The target was the recombination protein RecR from Spirochaetota.

Target sequence: MKNSETIIDVLIKNFSSLPGIGRKSAARIVYHLLKEDSFFTDNLSDNIKKLKETIKPCPVCGCYTDAHECGICSDATRNKKLLCVVENPQDIDIIESTGAFDGYYHVLMGLLSPIDGIGPEKLNVYPLISRIEKGEVEELIFALNPSVEGETTALYIQKMLENRGIHIKVTRLASGLPVGGDLEYVDRMTLTRSLLGRTSI

Starting nanobody (VHH), numbered sequentially along the chain: QVQLQESGGGLVQPGGSLRLSCAASGSVSDILMMGWYRQAPGKQRELVAAIYLDVVKDYADSVKGRFTISRDNAKNTVYLQMNSLKPEDTAVYYCTAYLLLDSEQYWGQGTQVTVSS

Folding the sequences together gives this model.
């Protein structure tokens, strides 16, 4: 069997295990790499290795950083009373681009999903609880997708805080109509939540 | 070790109602999710309804508005109220539970539901 599995076969398996890449696409990638010069392939290989060596989770919030703490956690000018919970590190960049939030973040690295075998031990839930117990946070803001998994995760965290006697303000992002959007194309759940969450002018 | 026992299946006419029950026994602390899947002959098992942390409910599109899931924590029992039953609902219904500590999904033996004139 060893003689029947080439490095081409090994790499096809490796790439096909990546999200969104099937065996045909993986094969095209591998054969493309065979056509490239060695500078390209050496640089790619070195950068993949360097990624894992230099990028680590921030010990405070769990986002990816090449420093001791991420730039947000080390920024003492931010509002220590506000903690925004996000699913993935890239969600931080999205919220930061609005310029509307001046608190800190916590990255869960996923959501609870029993169907996929994902419990709280595979997520940054317990570190979140510990962080809140230190007593500076006054509002916990959930910026999670409004899915079954997102709702379950938010509720689980709320129950853990309640069981520990921690009573802080818990909020989530409001649902609203897209700016410039046409009501005809808004899904019914979004429209319902917008009506229920209407505000004064 | 968790054991799941379904009951309440049977034969019913179209438009009728049934209530399925599933009792969990054994080491049943810290259940994250309980729910129901179904499998018709020649088809894959599909989610029907699930309840997470006794509050968050999820339903297949084909049963929304007709089926209701609920849980009695004191009895560790989940219920599926099935109204306005259609022949397409005919299947073996399986209870399932996911426990936090095990990170394991447990299954019952199934109960037959048949919707026929």
């Amino acid at each position: 069997m060893k003689n029947s599995e080439t490095i081409i076969d090994v790499l096809i398996k490796n790439f096909s295990s990546l999200p969104g890449i099937g065996r045909k696409s993986a094969a095209r990638i591998v054969y493309h790499l065979l056509k490239e010069d060695s500078f390209f392939t050496d640089n790619l290989s070195d950068n993949i290795k360097k990624l894992k060596e230099t990028i680590k989770p921030c010990p405070v919030c769990g986002c990816y950083t090449d420093a001791h703490e991420c730039g947000i956690c080390s920024d003492a000018t931010r509002n220590k009373k506000l903690l925004c919970v996000v699913e993935n590190p890239q969600d931080i960049d999205i919220i930061e681009s609005t310029g509307a939030f001046d608190g800190y973040y916590h990255v869960l690295m996923g959501l609870l999903s029993p169907i996929d075998g994902i419990g709280p031990e595979k997520l940054n839930v317990y570190p979140l609880i510990s962080r809140i117990e230190k007593g500076e946070v006054e509002e916990l803001i959930f910026a999670l997708n409004p899915s079954v998994e997102g709702e379950t995760t938010a509720l689980y965290i709320q129950k853990m805080l309640e069981n520990r006697g921690i009573h802080i303000k818990v909020t989530r992002l409001a649902s609203g109509l897209p700016v410039g959007g046409d009501l005809e194309y808004v899904d019914r759940m979004t429209l319902t939540r917008s009506l229920l969450g209407r505000t004064s002018i | 070790q968790v054991q799941l026992q379904e009951s309440g299946g049977g034969l019913v006419q179209p438009g009728g109602s049934l209530r399925l029950s599933c009792a969990a026994s054994g080491s049943v602390s810290d259940i994250l999710m309980m729910g129901w899947y179904r499998q018709a002959p020649g088809k894959q098992r599909e989610l029907v309804a699930a309840i997470y942390l006794d509050v968050v409910k999820d339903y297949a599109d084909s049963v929304k508005g007709r089926f209701t899931i609920s849980r009695d924590n004191a009895k560790n029992t989940v219920y599926l109220q099935m109204n306005s039953l259609k022949p397409e609902d005919t299947a073996v219904y399986y209870c399932t539970a996911y426990l936090l500590l095990d990170s394991e999904q447990y299954w019952g033996q199934g109960t037959q539901v048949t919707v026929s004139s």

Every structure and outcome described here came from computational prediction, and none was measured.

Step 1 combined V55Q in CDR2 with Y98L in CDR3, and the pair ranked worse than the starting design, which remained the template. Neither design had a reliable pose on RecR, so contacts could not explain the result or assign it to either substitution.

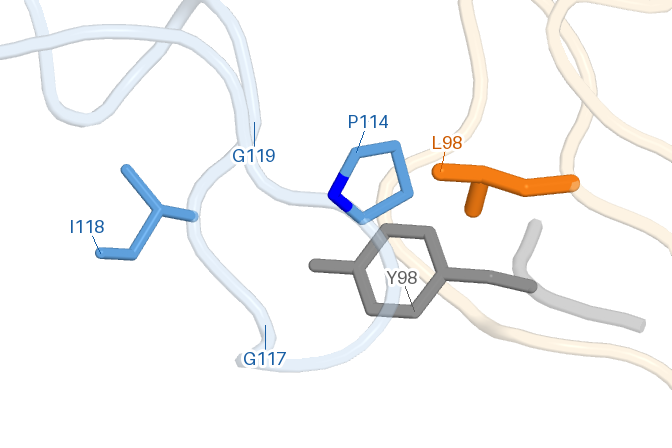
Y98L near target P114, G117, I118 and G119, with the old side chain in gray, the new one in orange and target residues in blue. Here and below, any dashes link polar atoms that lie close in one sampled model; the text counts only contacts that most of the models share.

Step 2 paired Y98W with S103G, both in CDR3, for a predicted loss. One substitution enlarged an aromatic side chain and the other removed a hydroxyl-bearing one, but the binder's placement was too uncertain to show which mattered.

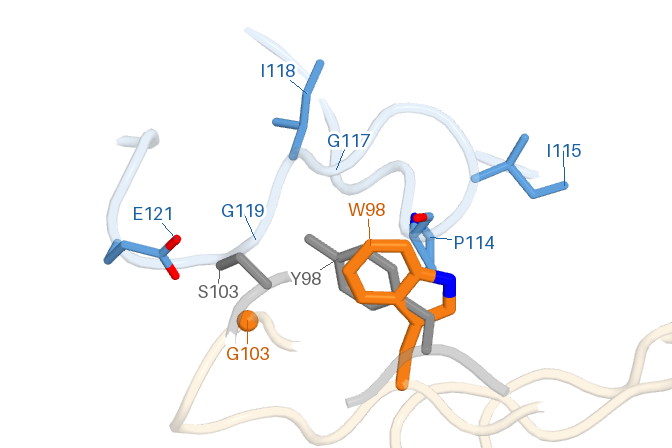
Y98W and S103G with target P114, I115, G117 to G119 and E121.

Step 3 introduced Y52F and L53I into CDR2, giving what was expected to be a weaker binder. Both changes were conservative, removing a hydroxyl and moving a side-chain branch. Again there was no dependable pose from which to read a cause.

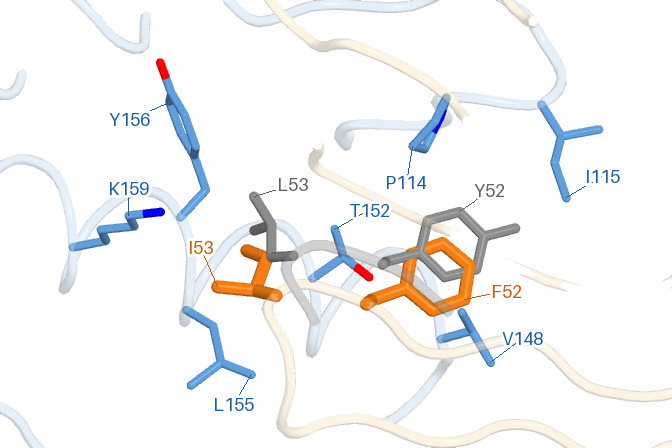
Y52F and L53I among target residues including P114, V148, T152, L155 and Y156.

Step 4 made Y98A alone and was predicted to be damaging. The contacts remained unresolved, but this single substitution suggested that the tyrosine supplied something a methyl group could not.

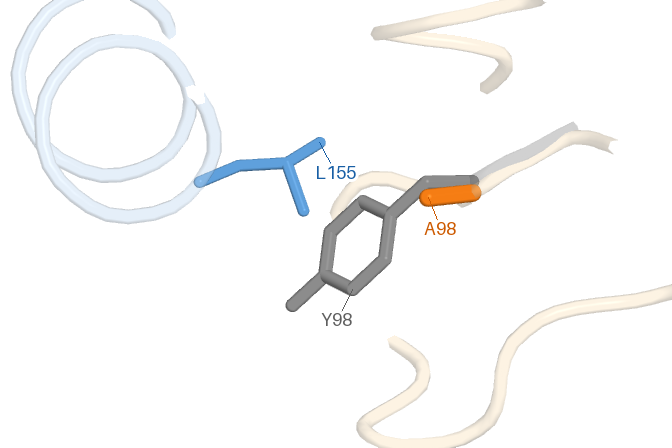
Y98A near target L155, with the old binder laid onto the new pose.

Step 5, L101E in CDR3, brought a predicted gain and became the template. The binder now had a defined pose, with its Y98 against target P114, its D58 against target V148 and its S103 hydrogen-bonded to target E121. The new E101 itself made no consistent contact with RecR, so a direct interaction did not explain the gain. A charged side chain may have suited a water-facing loop position better than leucine did.

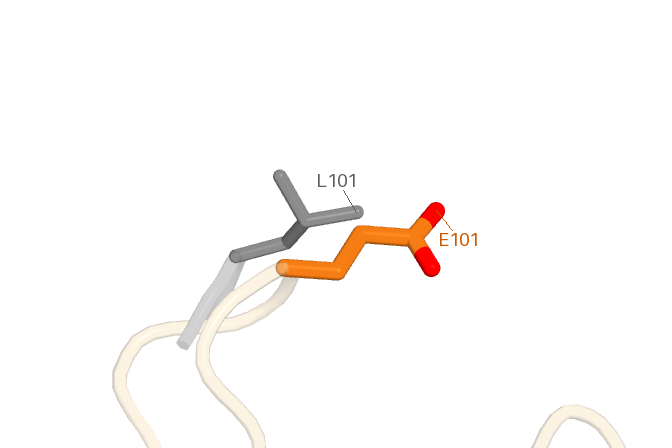
L101E, with no target residue close enough to be drawn.

Step 6 tried Y98M, which ranked worse. The tyrosine had rested against target P114, and with methionine the binder could no longer be placed reliably. Aromatic rings often stack well on proline, and a flexible chain may have been a poor replacement for that flat face.

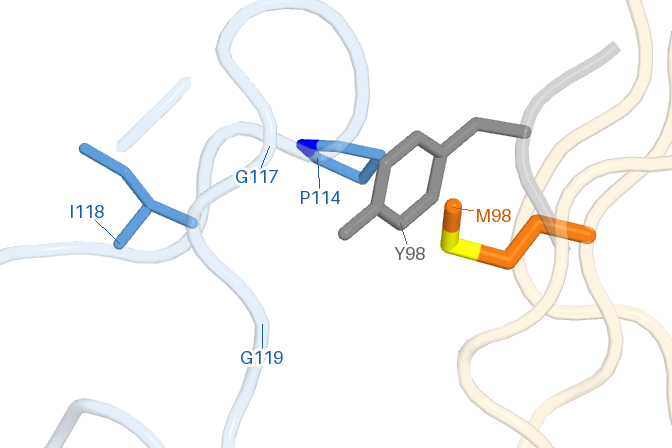
Y98M beside target P114, G117, I118 and G119.

Step 7 joined D58E in CDR2 with S103T in CDR3, and the result was a predicted loss. In the template, binder D58 touched target V148 and binder S103 formed a hydrogen bond to target E121, whereas the variant's pose was uncertain. The charge and the hydroxyl were both preserved, which pointed to side-chain length or branching, though the two effects could not be separated.

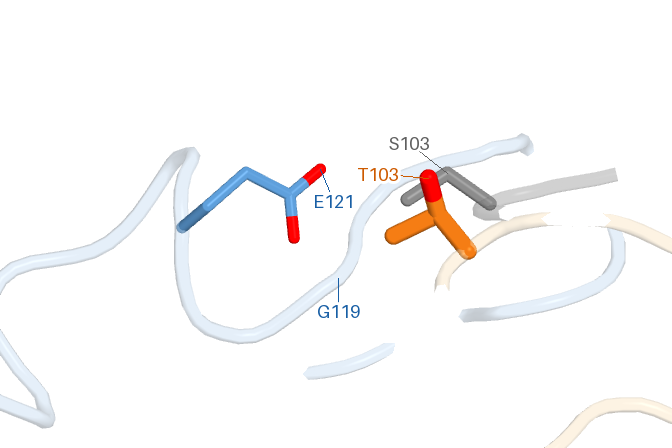
S103T near target G119 and E121.

Step 8, Y98E, was predicted to be severely damaging. The ring that had lain against target P114 gave way to a carboxylate, and no trustworthy pose remained. A charged group was probably ill suited to covering the nonpolar proline.

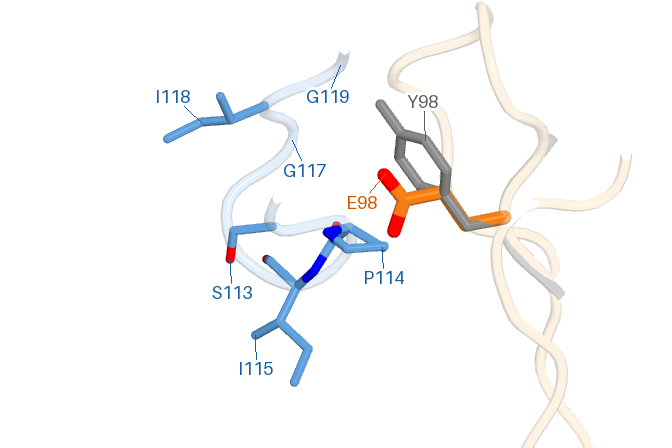
Y98E with target S113 to I115 and G117 to G119, the variant laid onto the earlier design's pose.

Step 9 made D58Q, a large predicted gain that was carried forward alongside L101E. Binder position 58 contacted target V148 both before and after, so no new partner accounted for the improvement. A neutral amide was plausibly easier to hold against a hydrophobic valine than a carboxylate was. That reading also fitted step 7, where glutamate offered similar length but kept the charge, although S103T clouded the comparison.

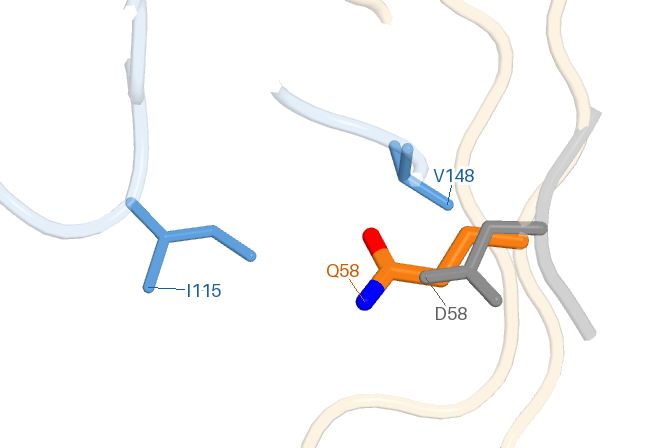
D58Q beside target I115 and V148.

Step 10 placed L32F in CDR1 and was predicted to be tolerated, ranking about level with the template. Leucine had contacted target P114, whereas phenylalanine lay against T152, L155 and Y156 on a target helix. Binder L100 picked up target K159, but the binder's M33, Y52 and L53 lost their respective contacts with target P114, V148 and T152. The larger ring appeared to trade one set of contacts for another, and it was not kept.

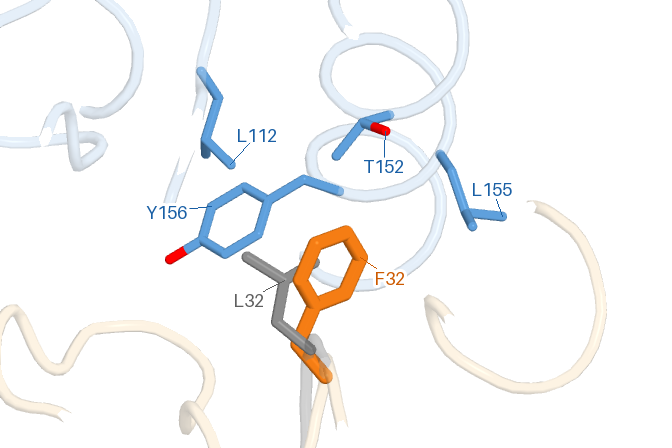
L32F with target L112, T152, L155 and Y156, the old binder laid onto the new pose.

Step 11 repeated Y98M, now in the presence of Q58, and the variant was expected to be a weaker binder. This time the pose was defined, and methionine still reached target P114. Binder D30 gained a hydrogen bond to target N163, but the binder's M33, L53 and L100 came away from target P114, T152 and P120, respectively. Touching the proline was apparently not enough, and the tyrosine may also have helped seat the surrounding loops.

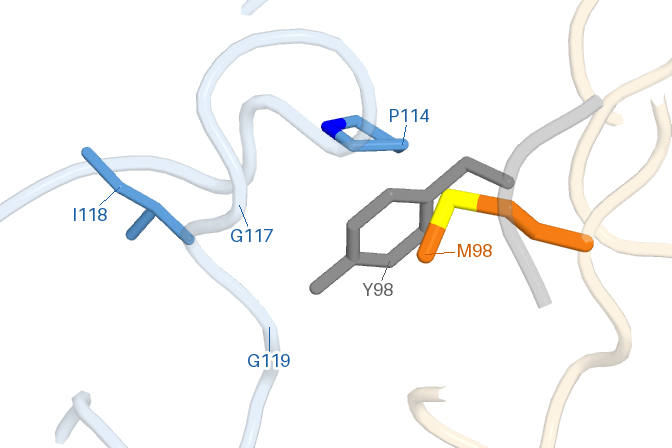
Y98M with target P114 and G117 to G119.

Step 12 tested Y98W by itself, and it ranked far worse. Where tyrosine had fitted against target P114, tryptophan left the binder without a credible pose. Aromatic character alone therefore seemed insufficient, perhaps because the fused rings were too bulky for the space beside this target loop.

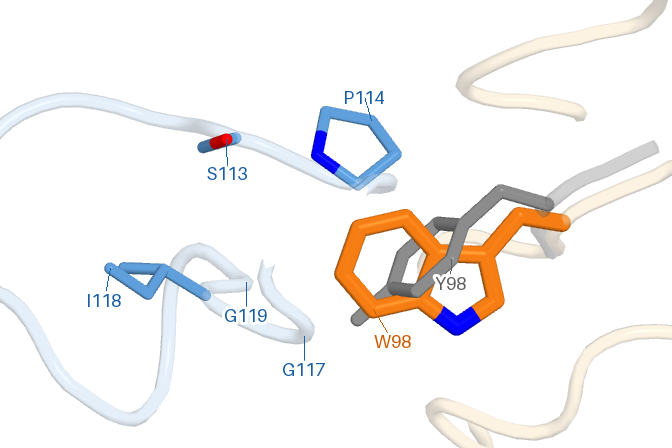
Y98W near target S113, P114, G117, I118 and G119.

Step 13, L53A in CDR2, produced a large predicted loss. The leucine had nestled against target T152, L155 and Y156, with a backbone hydrogen bond to target K159. With alanine, the binder's position became uncertain. Since alanine retains the same backbone groups, the likelier cause was the loss of hydrophobic bulk against the helix.

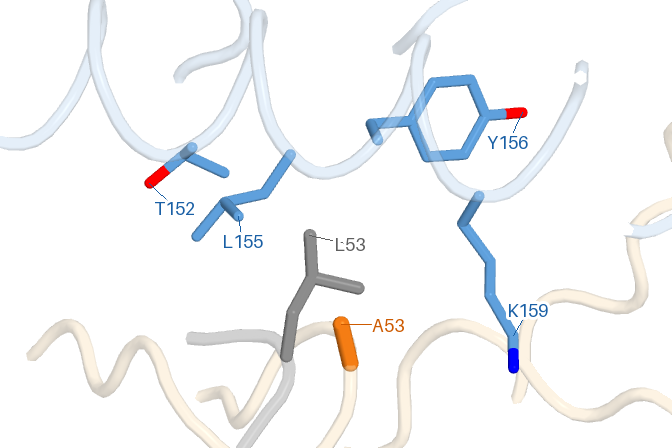
L53A facing target T152, L155, Y156 and K159.

Step 14 combined V56I in CDR2 with Q105I in CDR3. The pair was predicted to be advantageous, and both entered the template. Binder V56 had contacted target V148 and E151, while the longer I56 lay along target E151, T152 and L155. Binder position 105 stayed peripheral, grazing target P114 and I115 as glutamine and only P114 as isoleucine. Binder Y98 also gained contacts with target G117 and G119. Fuller coverage of the helix by I56 was a plausible explanation, but neither substitution was tested alone.

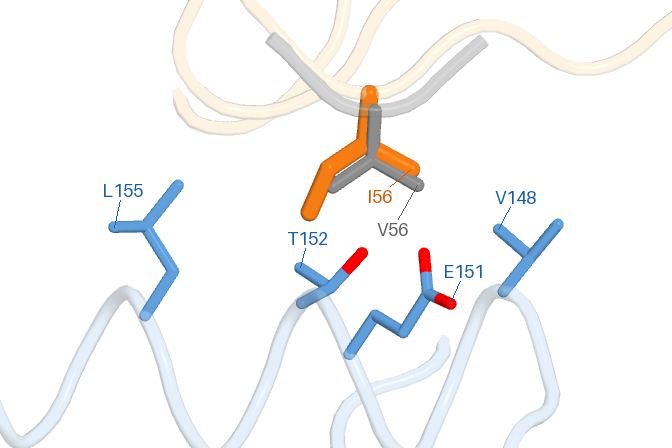
V56I beside target V148, E151, T152 and L155.

Step 15 made Y52V in CDR2 and I105F in CDR3, yielding a variant expected to be a much weaker binder. Binder Y52 had bridged P114 on the target loop and V148 and T152 on the helix, while binder I105 only brushed P114. The variant could not be placed with confidence. Valine was probably too short to span the same gap, although the added bulk at position 105 could also have contributed.

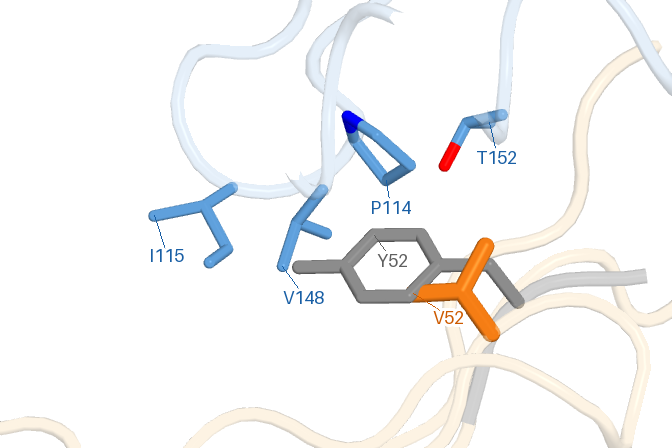
Y52V with target P114, I115, V148 and T152.

The best design overall was the template from step 14, carrying V56I, D58Q, L101E and Q105I. It ranked far better than the start, and its interface was predicted with moderate confidence.

Final sequence: QVQLQESGGGLVQPGGSLRLSCAASGSVSDILMMGWYRQAPGKQRELVAAIYLDVIKQYADSVKGRFTISRDNAKNTVYLQMNSLKPEDTAVYYCTAYLLEDSEIYWGQGTQVTVSS

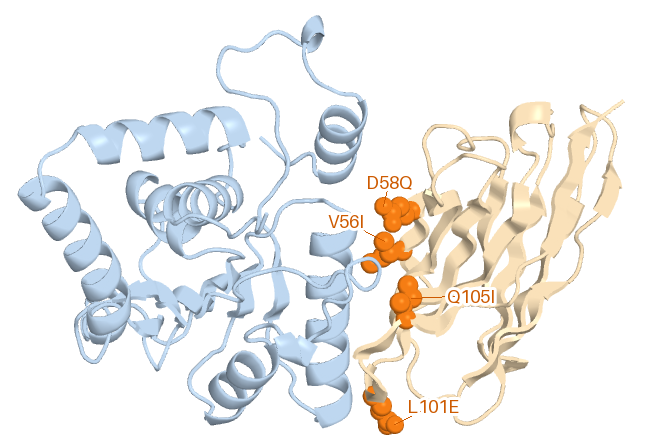
The final complex, with the target in pale blue, the binder in pale orange and the side chains that differ from the start as orange spheres.

The predictions favored a binder that covered two largely nonpolar features of RecR: the loop around P114 and the helix face from V148 to Y156. On the loop side, they preferred tyrosine at binder position 98, where it lay against target P114, G117 and G119 and hydrogen-bonded to the G119 backbone. Binder L32 and M33 also met target P114, and the binder's framework L47 covered target I115. The hydroxyl-bearing binder S103 supplied a hydrogen bond to target E121.

On the helix side, the favored binder had a full-sized hydrophobic leucine at 53, aliphatic residues at 55 and 56, and neutral glutamine at 58. Binder Y52 linked loop and helix, while binder L100 spanned target P120 and Y156. Away from the contacts, glutamate was preferred to leucine at binder position 101.

The clearest changes to avoid in the binder were replacing Y98 with a smaller, larger or charged side chain, trimming L53 to alanine, and leaving an acidic residue at 58. Shortening Y52 and altering S103 also looked unfavorable in the predictions, though that evidence came only from paired substitutions.